# Editing a minibinder against halobacterial CutA

The starting design is a 93-residue helical minibinder set against the divalent-cation tolerance protein CutA from Halobacteria. Nothing here is measured in the lab: structures and outcomes alike are computational predictions.

Target sequence: MPTVYVTVPTDAAEEIAATLVEERLAACVNAVDCHSTYRWDGRVETDTETILLVKTTDAGYDRLKARIEELHPYEVPCIERFDAADTLECFGSWIDDTVD

Starting design: SAREARLRRLERLIIKNLRKKGMLLEEGVEIDPKYANRFRISPEEVKRILREEGGIALYEYVKARSNLDDPEVRQALRELERMAEKYDRIRNQ

Here is the predicted structure of the unmutated complex.
């Protein structure tokens, strides 16, 4: 059962999350504020951004990923897939029923 | 068109980002004193540069006029550069 990890500028987070759920690509989306540290233009920089944790199905993953790429304001976004080793049965069934 | 809709969405996000950082010039809007020394660009000029010259041109225009010692200005510029690159990718499709 995949969870997709994506970082977005905070100003884009709500619209992206709403779109993915409205289009039934995601069952639900958790948004978590974070601090990012990375090298940019010869400096170590710190930003604030938002992590989206997106619940979907194996069957829906490719469509979801493509849609996130479309919606994301960056050309090269951080998008990663994590697979749950175990999922509560009723939660997994709800995801399967909710995602097209 | 779907391409035009994607470009306008990015334009809107760019303006929203600049507004949040106190770098947008809007008629009748009071400037928070902590942003008093920031370069500000009007929404009309943002739209004109994006549509006529492209995303990277907007980034360079704002960067050249901004105080790079301010970490919040640097953050805004990094975000603008990333959005400008995508704007130009879509524009050139």
């Amino acid at each position: 059962m995949p969870t997709v990890y994506v970082t977005v500028p905070t100003d884009a987070a709500e619209e992206i999350a709403a779109t993915l759920v409205e289009e039934r690509l995601a069952a639900c989306v958790n948004a978590v504020d974070c601090h990012s540290t990375y090298r940019w233009d010869g400096r170590v920089e710190t930003d604030t951004e938002t992590i989206l944790l997106v619940k979907t199905t194996d069957a829906g993953y490719d469509r979801l990923k493509a849609r996130i790429e479309e919606l994301h304001p960056y050309e090269v976004p951080c998008i990663e897939r994590f697979d749950a080793a175990d999922t509560l049965e009723c939660f997994g069934s709800w995801i399967d029923d909710t995602v097209d | 068109s779907a391409r035009e809709a994607r470009l306008r969405r990015l334009e809107r996000l760019i303006i929203k980002n600049l507004r949040k950082k106190g770098m947008l010039l809007e008629e009748g809007v009071e400037i928070d004193p902590k942003y008093a020394n920031r370069f500000r660009i009007s929404p009309e000029e943002v739209k004109r540069i994006l549509r006529e010259e492209g995303g990277i041109a907007l980034y360079e225009y704002v960067k050249a006029r901004s105080n790079l010692d301010d970490p919040e200005v640097r953050q805004a510029l990094r975000e603008l550069e990333r959005m400008a690159e995508k704007y130009d990718r879509i524009r050139n499709q």

The binder presents helices 1 and 4 to a largely acidic surface. On helix 1, R9 and R12 form salt bridges with target E15, and K20 with target D11. On helix 4, R78 lies against target Y38 and W40 while pairing with E45 and D47 on the target's strands. Binder M83, K86 and R89 line the target loop from H72 to E75. Each trial edits the best design so far, called the baseline.

## 1. L10Y+E81Q+M83I+R89Q

Relative to the baseline, L10Y+E81Q+M83I+R89Q gives a much poorer predicted binder. Binder L10 and M83 both rest on target P73, where a bulky tyrosine and a β-branched isoleucine may fit badly. The variant has no reliable placement, so the cause is uncertain.

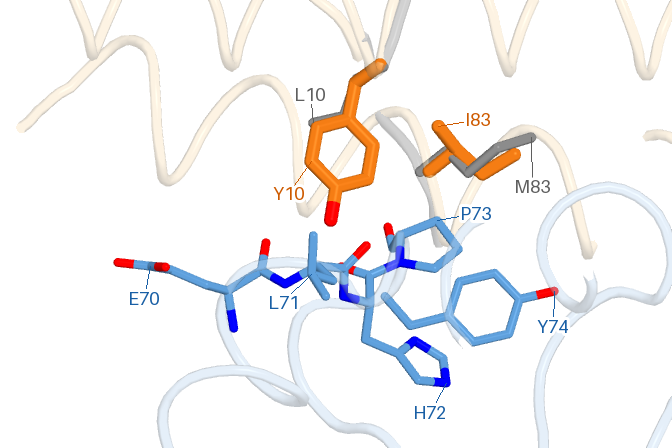
M83I and L10Y, overlaid on the earlier pose near target P73 and Y74, with old side chains gray, new ones orange and target residues blue. Throughout, dashed lines are the polar contacts of just the one model drawn; the text goes by what most predictions agree on, which may be fewer bonds.

## 2. K20A+R78Q+K86R

The verdict on K20A+R78Q+K86R is a severely impaired binder in the prediction. No convincing complex forms. Alanine and glutamine remove charges that paired with target D11, E45 and D47, and arginine may not reproduce the hydrogen bonds from binder K86 to the backbone of target E69 and H72.

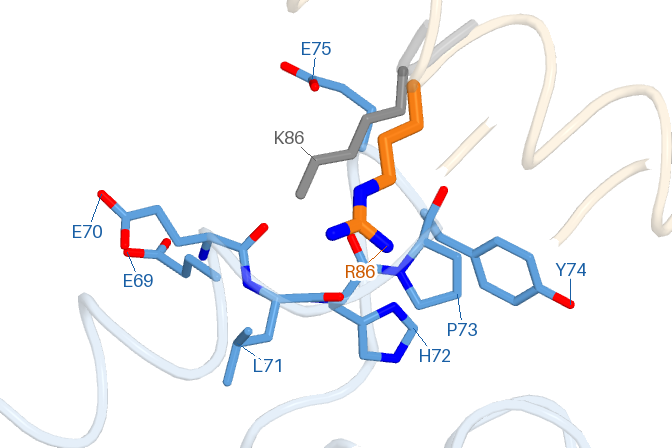
K86R, overlaid on the earlier pose beside target E69 through E75.

## 3. L13W+E79R

With L13W+E79R, the binder is expected to bind more tightly. Binder L13 touched only target A12, whereas tryptophan also reaches P73. Binder E79 merely grazed the target; arginine forms a salt bridge with target D47 and a hydrogen bond to the T48 backbone. Wider packing, better charge matching or both probably outweigh the polar contacts that binder R9 and K16 lose. Both edits are carried forward.

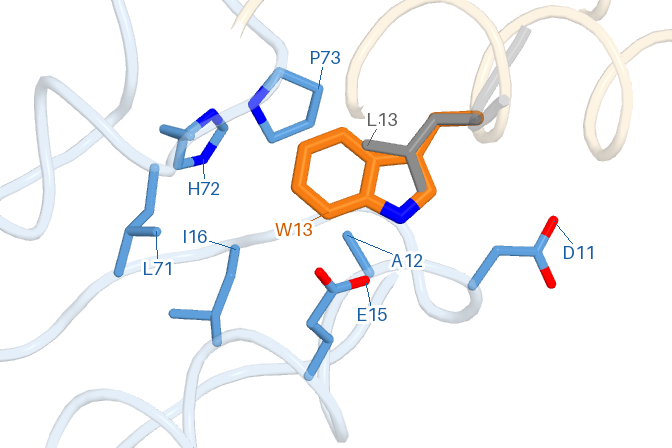
L13W among target A12, E15, I16 and P73.

## 4. R78K+R89D

In predicted binding, R78K+R89D leaves the design far inferior to the baseline. Its position on the target becomes uncertain. Lysine keeps the charge of binder R78 but lacks the flat guanidinium group suited to packing on target W40 while bonding to Y38 and E45. Aspartate at binder position 89 may also repel target E75.

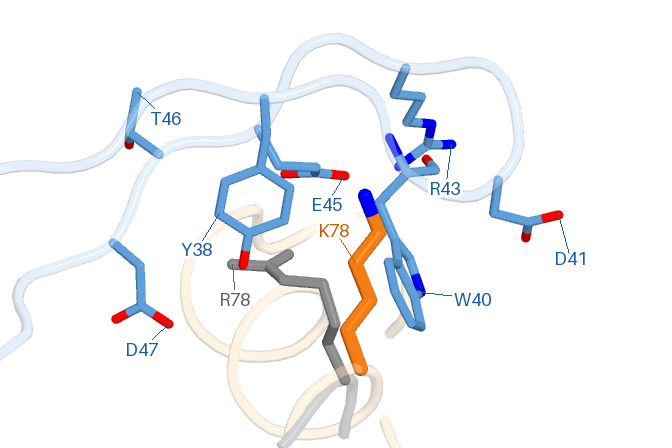
R78K, overlaid on the earlier pose near target Y38, W40 and E45.

## 5. R6L+R74H+M83L

R6L+R74H+M83L makes a much poorer predicted binder than the baseline. Histidine, short and mostly neutral, is unlikely to keep the salt bridge from binder R74 to target E45. The leucines replace side chains lying against target E70, P73 and Y74. With no dependable complex to inspect, these effects cannot be separated.

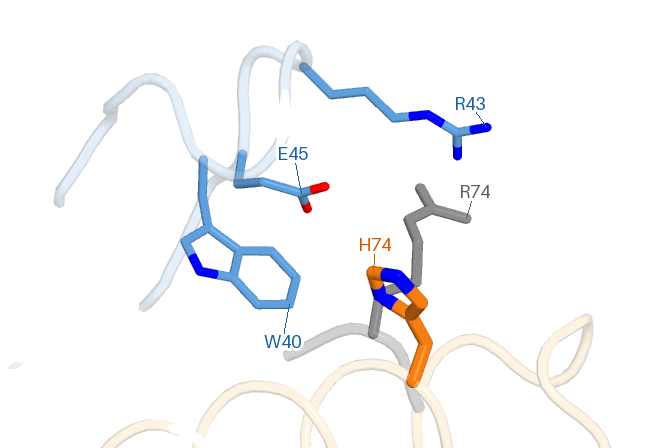
R74H near target W40, R43 and E45.

## 6. L10I+E81R+R82Y+M83Y

For L10I+E81R+R82Y+M83Y, the computed verdict is an impaired binder. The additions look attractive: binder R81 and Y82 meet target W40, and binder Y83 extends to target P9. But I10 no longer rests on target P73, and the binder loses hydrogen bonds from positions 82 and 86 to the backbone of target V76 and H72. Extra aromatic packing apparently does not compensate for a looser hold on this loop.

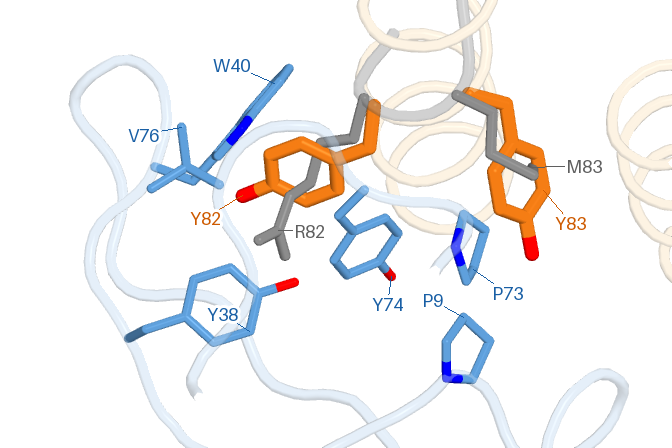
R82Y and M83Y among target P9, W40, P73, Y74 and V76.

## 7. R6L+R89F

With R6L+R89F, binding is expected to be far weaker. Both arginines lay against glutamates, binder R6 on target E70 and binder R89 on target E75. The variant fails to settle into a clear pose, and the old contacts cannot tell us whether shape or the combined loss of charge is responsible.

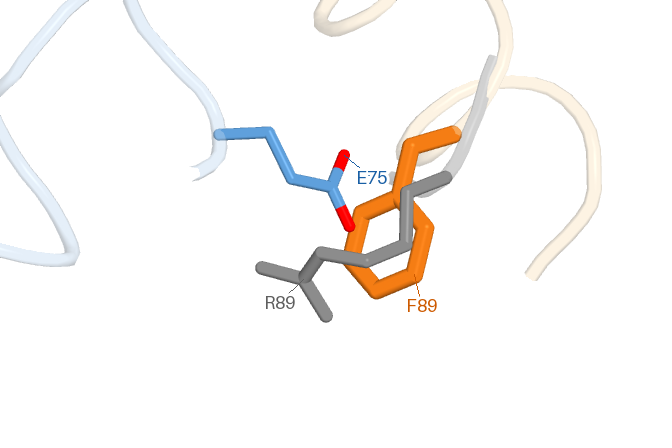
R89F beside target E75.

## 8. R74Q+R82Y+K86W+R89H

R74Q+R82Y+K86W+R89H is predicted to fall far below the baseline. No credible binding mode remains. Helix 4 loses much of the positive charge it presents to the target's acids, and a rigid tryptophan seems unlikely to reach the backbone of target E69 and H72 as binder K86 does.

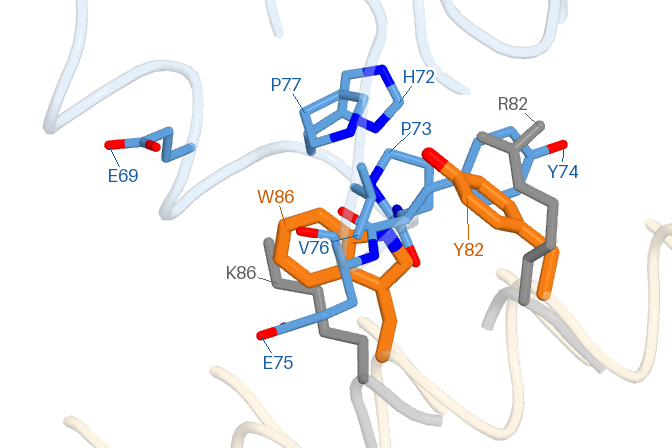
K86W and R82Y, overlaid on the earlier pose along target E69 and H72 through P77.

## 9. L10A+R12S+K86G

Against the baseline, L10A+R12S+K86G yields a much poorer predicted binder. Each edit shortens a side chain. Binder A10 lets go of target P73, and S12 loses the salt bridge to target E15. G86 gives up the lysine's backbone hydrogen bonds and only brushes target E75. New packing by binder E85 on that glutamate seems little compensation.

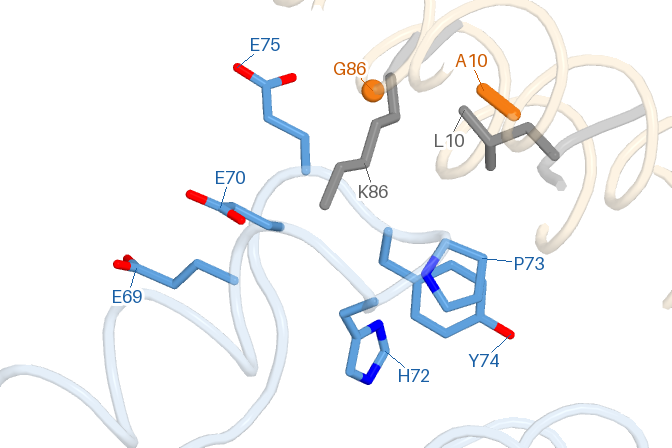
K86G and L10A near target E69, H72, P73 and E75.

## 10. R9I+Q75P

The prediction for R9I+Q75P is a badly impaired binder. It cannot be placed with any assurance. Binder R9 lay against target L71, while binder Q75 touched target D47 and bonded to the T46 backbone. Proline cannot donate that bond and may also distort helix 4.

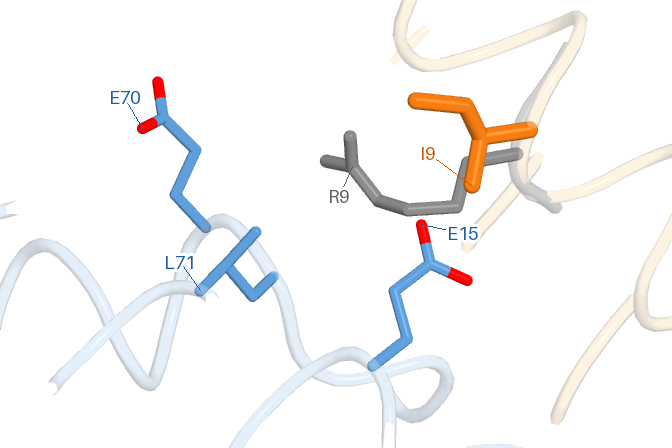
R9I, overlaid on the earlier pose near target E15, E70 and L71.

## 11. R6G+Q75W+K86R

With R6G+Q75W+K86R, the binder is expected to bind much less tightly. Binder G6 loses target E70, and W75 shifts its packing from target D47 to T46. Binder R86 gains a salt bridge with target E75 and keeps the bond to the E69 backbone, but loses the one to H72. Geometry may matter more here than an added ion pair, although glycine could also destabilize helix 1.

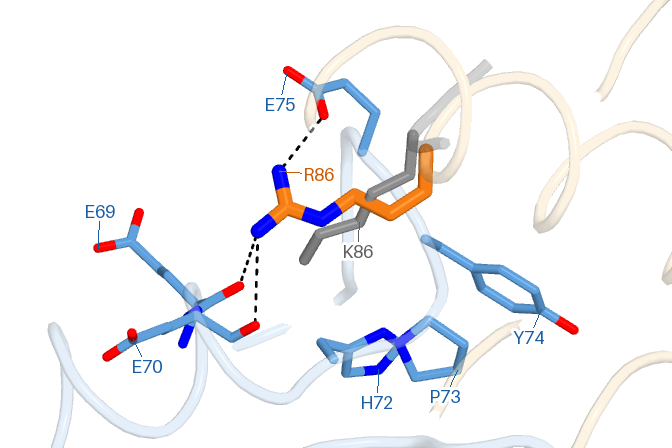
K86R beside target E69, H72, P73 and E75.

## 12. K16H+K20Y+M83K

In modelled affinity, K16H+K20Y+M83K is far inferior to the baseline. No trustworthy arrangement emerges. The binder loses both lysines that flank target D11 and puts a charge where M83 packed on target P73 and Y74. Either change could plausibly be costly.

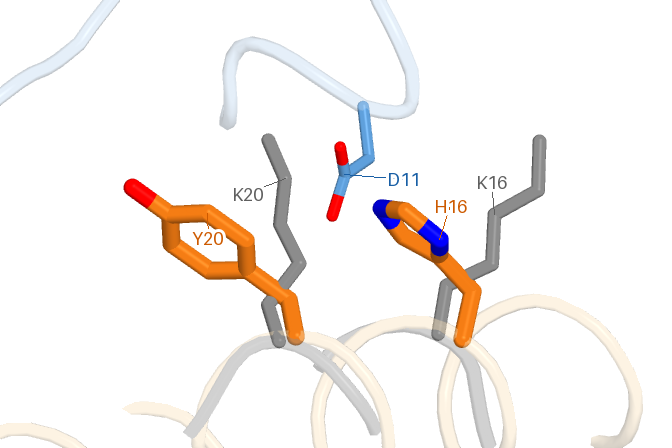
K20Y and K16H, overlaid on the earlier pose beside target D11.

## 13. I15L+E81N

Relative to the baseline, I15L+E81N makes a better predicted binder. Binder position 15 has no lasting target contact either way, though leucine generally favors a helix. N81 packs on target W40, which the glutamate only skimmed, and binder K86 adds a bond to the backbone of target E70. Removing a negative charge near this acidic surface may help. Both edits join the baseline.

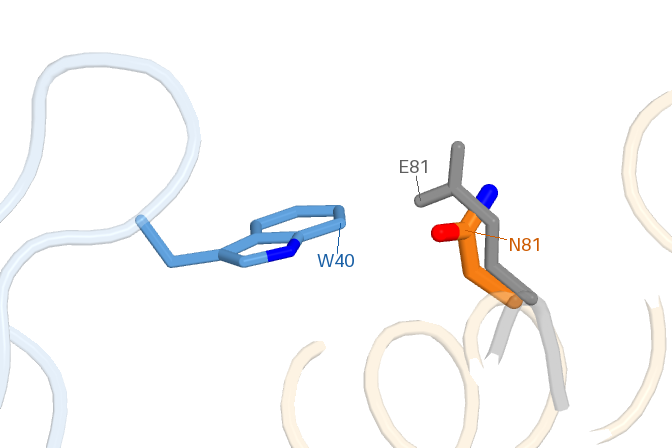
E81N beside target W40.

## 14. R12E+K63R

The computed verdict on R12E+K63R is a roughly equivalent binder. Binder position 12 loses its salt bridge with target E15, while R63 on helix 3 gains one with target D41. The changes may cancel, or neither pair may matter much. The baseline stays.

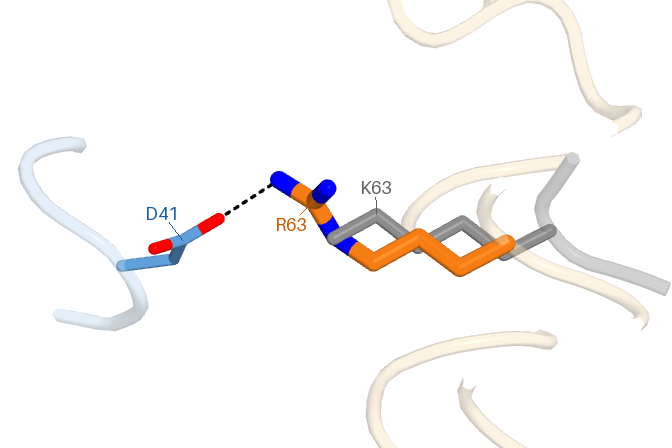
K63R beside target D41.

## 15. R79H+N81R

With R79H+N81R, the binder is expected to bind about as tightly. Binder H79 hydrogen-bonds to target D47 in place of the salt bridge and loses the T48 backbone. Binder R81 only grazes target W40, but R82 now packs there. The salt bridge from position 79 thus looks replaceable in this setting. Neither edit is kept.

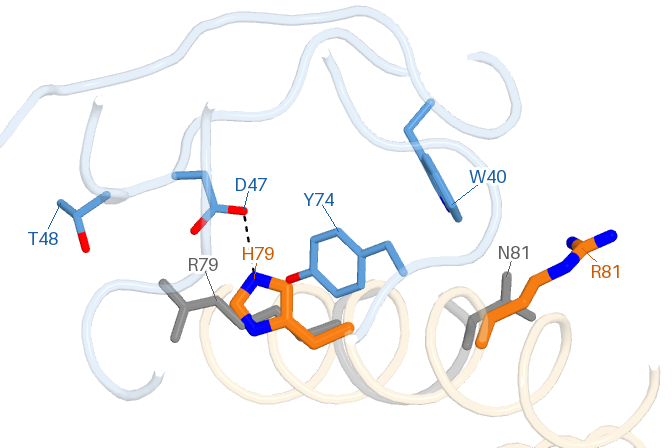
R79H and N81R near target W40, D47, T48 and Y74.

## 16. W13M+Q75R+M83L+K86R

W13M+Q75R+M83L+K86R is predicted to be far inferior to the baseline. The binder finds no well-defined position. Binder W13, M83 and K86 together surround the target stretch from E69 to E75, so even conservative-looking swaps may spoil their joint fit. An arginine at binder position 75 might suit target D47, but it does not rescue the combination.

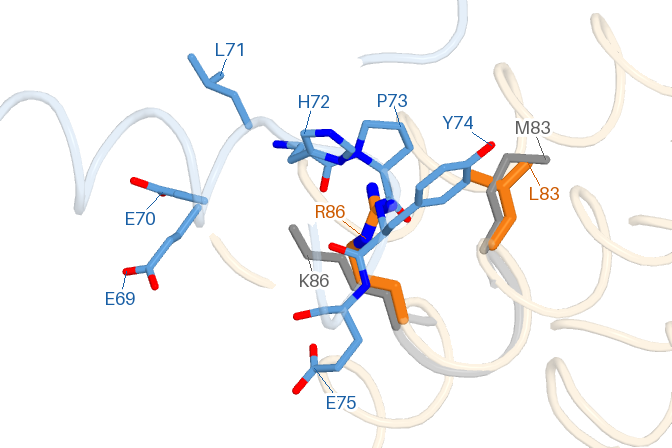
K86R and M83L, overlaid on the earlier pose along target E69 through E75.

## 17. R74E+R82P

Compared with the baseline, R74E+R82P gives a much poorer predicted binder. The docking becomes unreliable. Glutamate at binder position 74 might pair with target R43, but would face E45, the arginine's former partner. Proline removes the side chain that packed on target Y74 and bonded to the V76 backbone, and probably kinks helix 4.

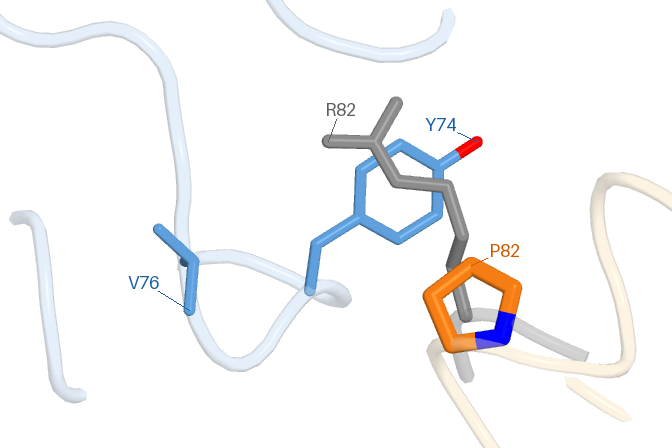
R82P near target Y74 and V76.

## 18. R8E+E44D+L68E+Y87W

For R8E+E44D+L68E+Y87W, the predicted verdict is an improved binder. None of the new side chains holds a steady contact with the target, so the edited sites do not explain the gain. Elsewhere, binder W13 reaches target I16, and binder K86 trades its bond to the target E70 backbone for a salt bridge with E75, suggesting a small change in seating. All the edits are carried forward.

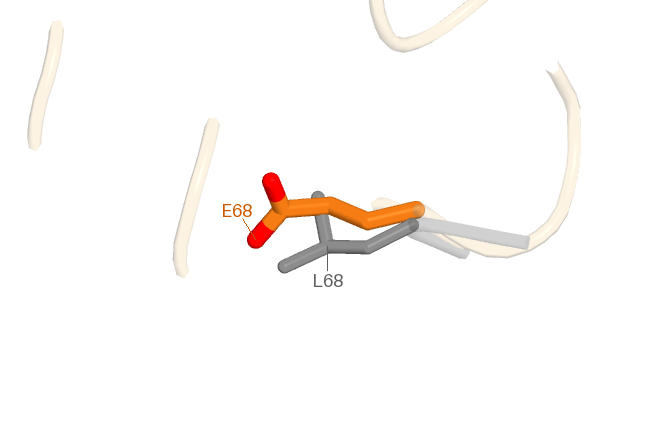
L68E, with no target residue close enough to be drawn.

## 19. W13Y+N81R+R89V

With W13Y+N81R+R89V, the binder is expected to bind more tightly. Binder Y13 gives up target I16 but still spans A12 and P73, and now hydrogen-bonds to E15. Tyrosine plausibly suits this border between nonpolar and acidic surface. Binder R81 stays on target W40, and V89 packs on target E75 without the old salt bridge, which therefore appears dispensable here. All three edits are kept.

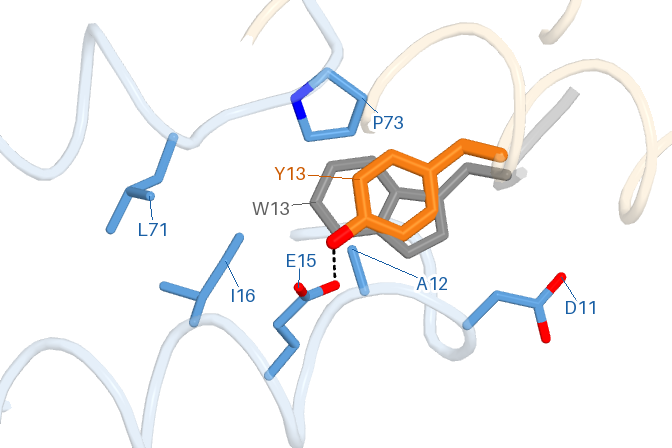
W13Y among target A12, E15, I16 and P73.

## The final design

The trial 19 variant is the best overall, with a confidently modelled interface and far better predicted binding than the start. It carries R8E+L13Y+I15L+E44D+L68E+E79R+E81R+Y87W+R89V.

Final sequence: SAREARLERLERYILKNLRKKGMLLEEGVEIDPKYANRFRISPDEVKRILREEGGIALYEYVKARSNEDDPEVRQALRRLRRMAEKWDVIRNQ

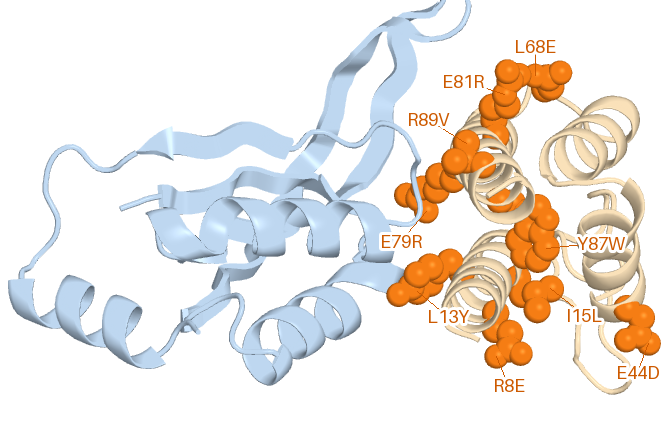
The final complex, with the target pale blue, the binder pale orange and side chains that differ from the start as orange spheres.

## What this target wants

Since edits always come in groups, preferences at single positions are inferences. Along the target loop from H72 to V76, the predictions favor close packing together with hydrogen bonds to the backbone. Binder L10 and M83 supply flexible nonpolar surface at target P73, while binder R82 and K86 reach the backbone. An aromatic at binder position 13, tyrosine in the best design, links target A12 to P73.

Around these, the predictions favor long basic side chains facing the target's acids: binder R74 and R78 at target E45, and binder K16 and K20 at target D11. Binder Q75 and R79 provide hydrogen-bond donors for target D47. Binder positions 12, 79, 81 and 89 allow more variety, though the better designs shed the glutamates at 79 and 81.

The predictions disfavor prolines in helix 4, trimming contact residues to glycine or alanine, and stripping several positive charges at once. Even mild-looking swaps deserve caution: every variant that replaces binder R78, M83 or K86 is predicted to bind less well, including those that preserve charge or hydrophobicity.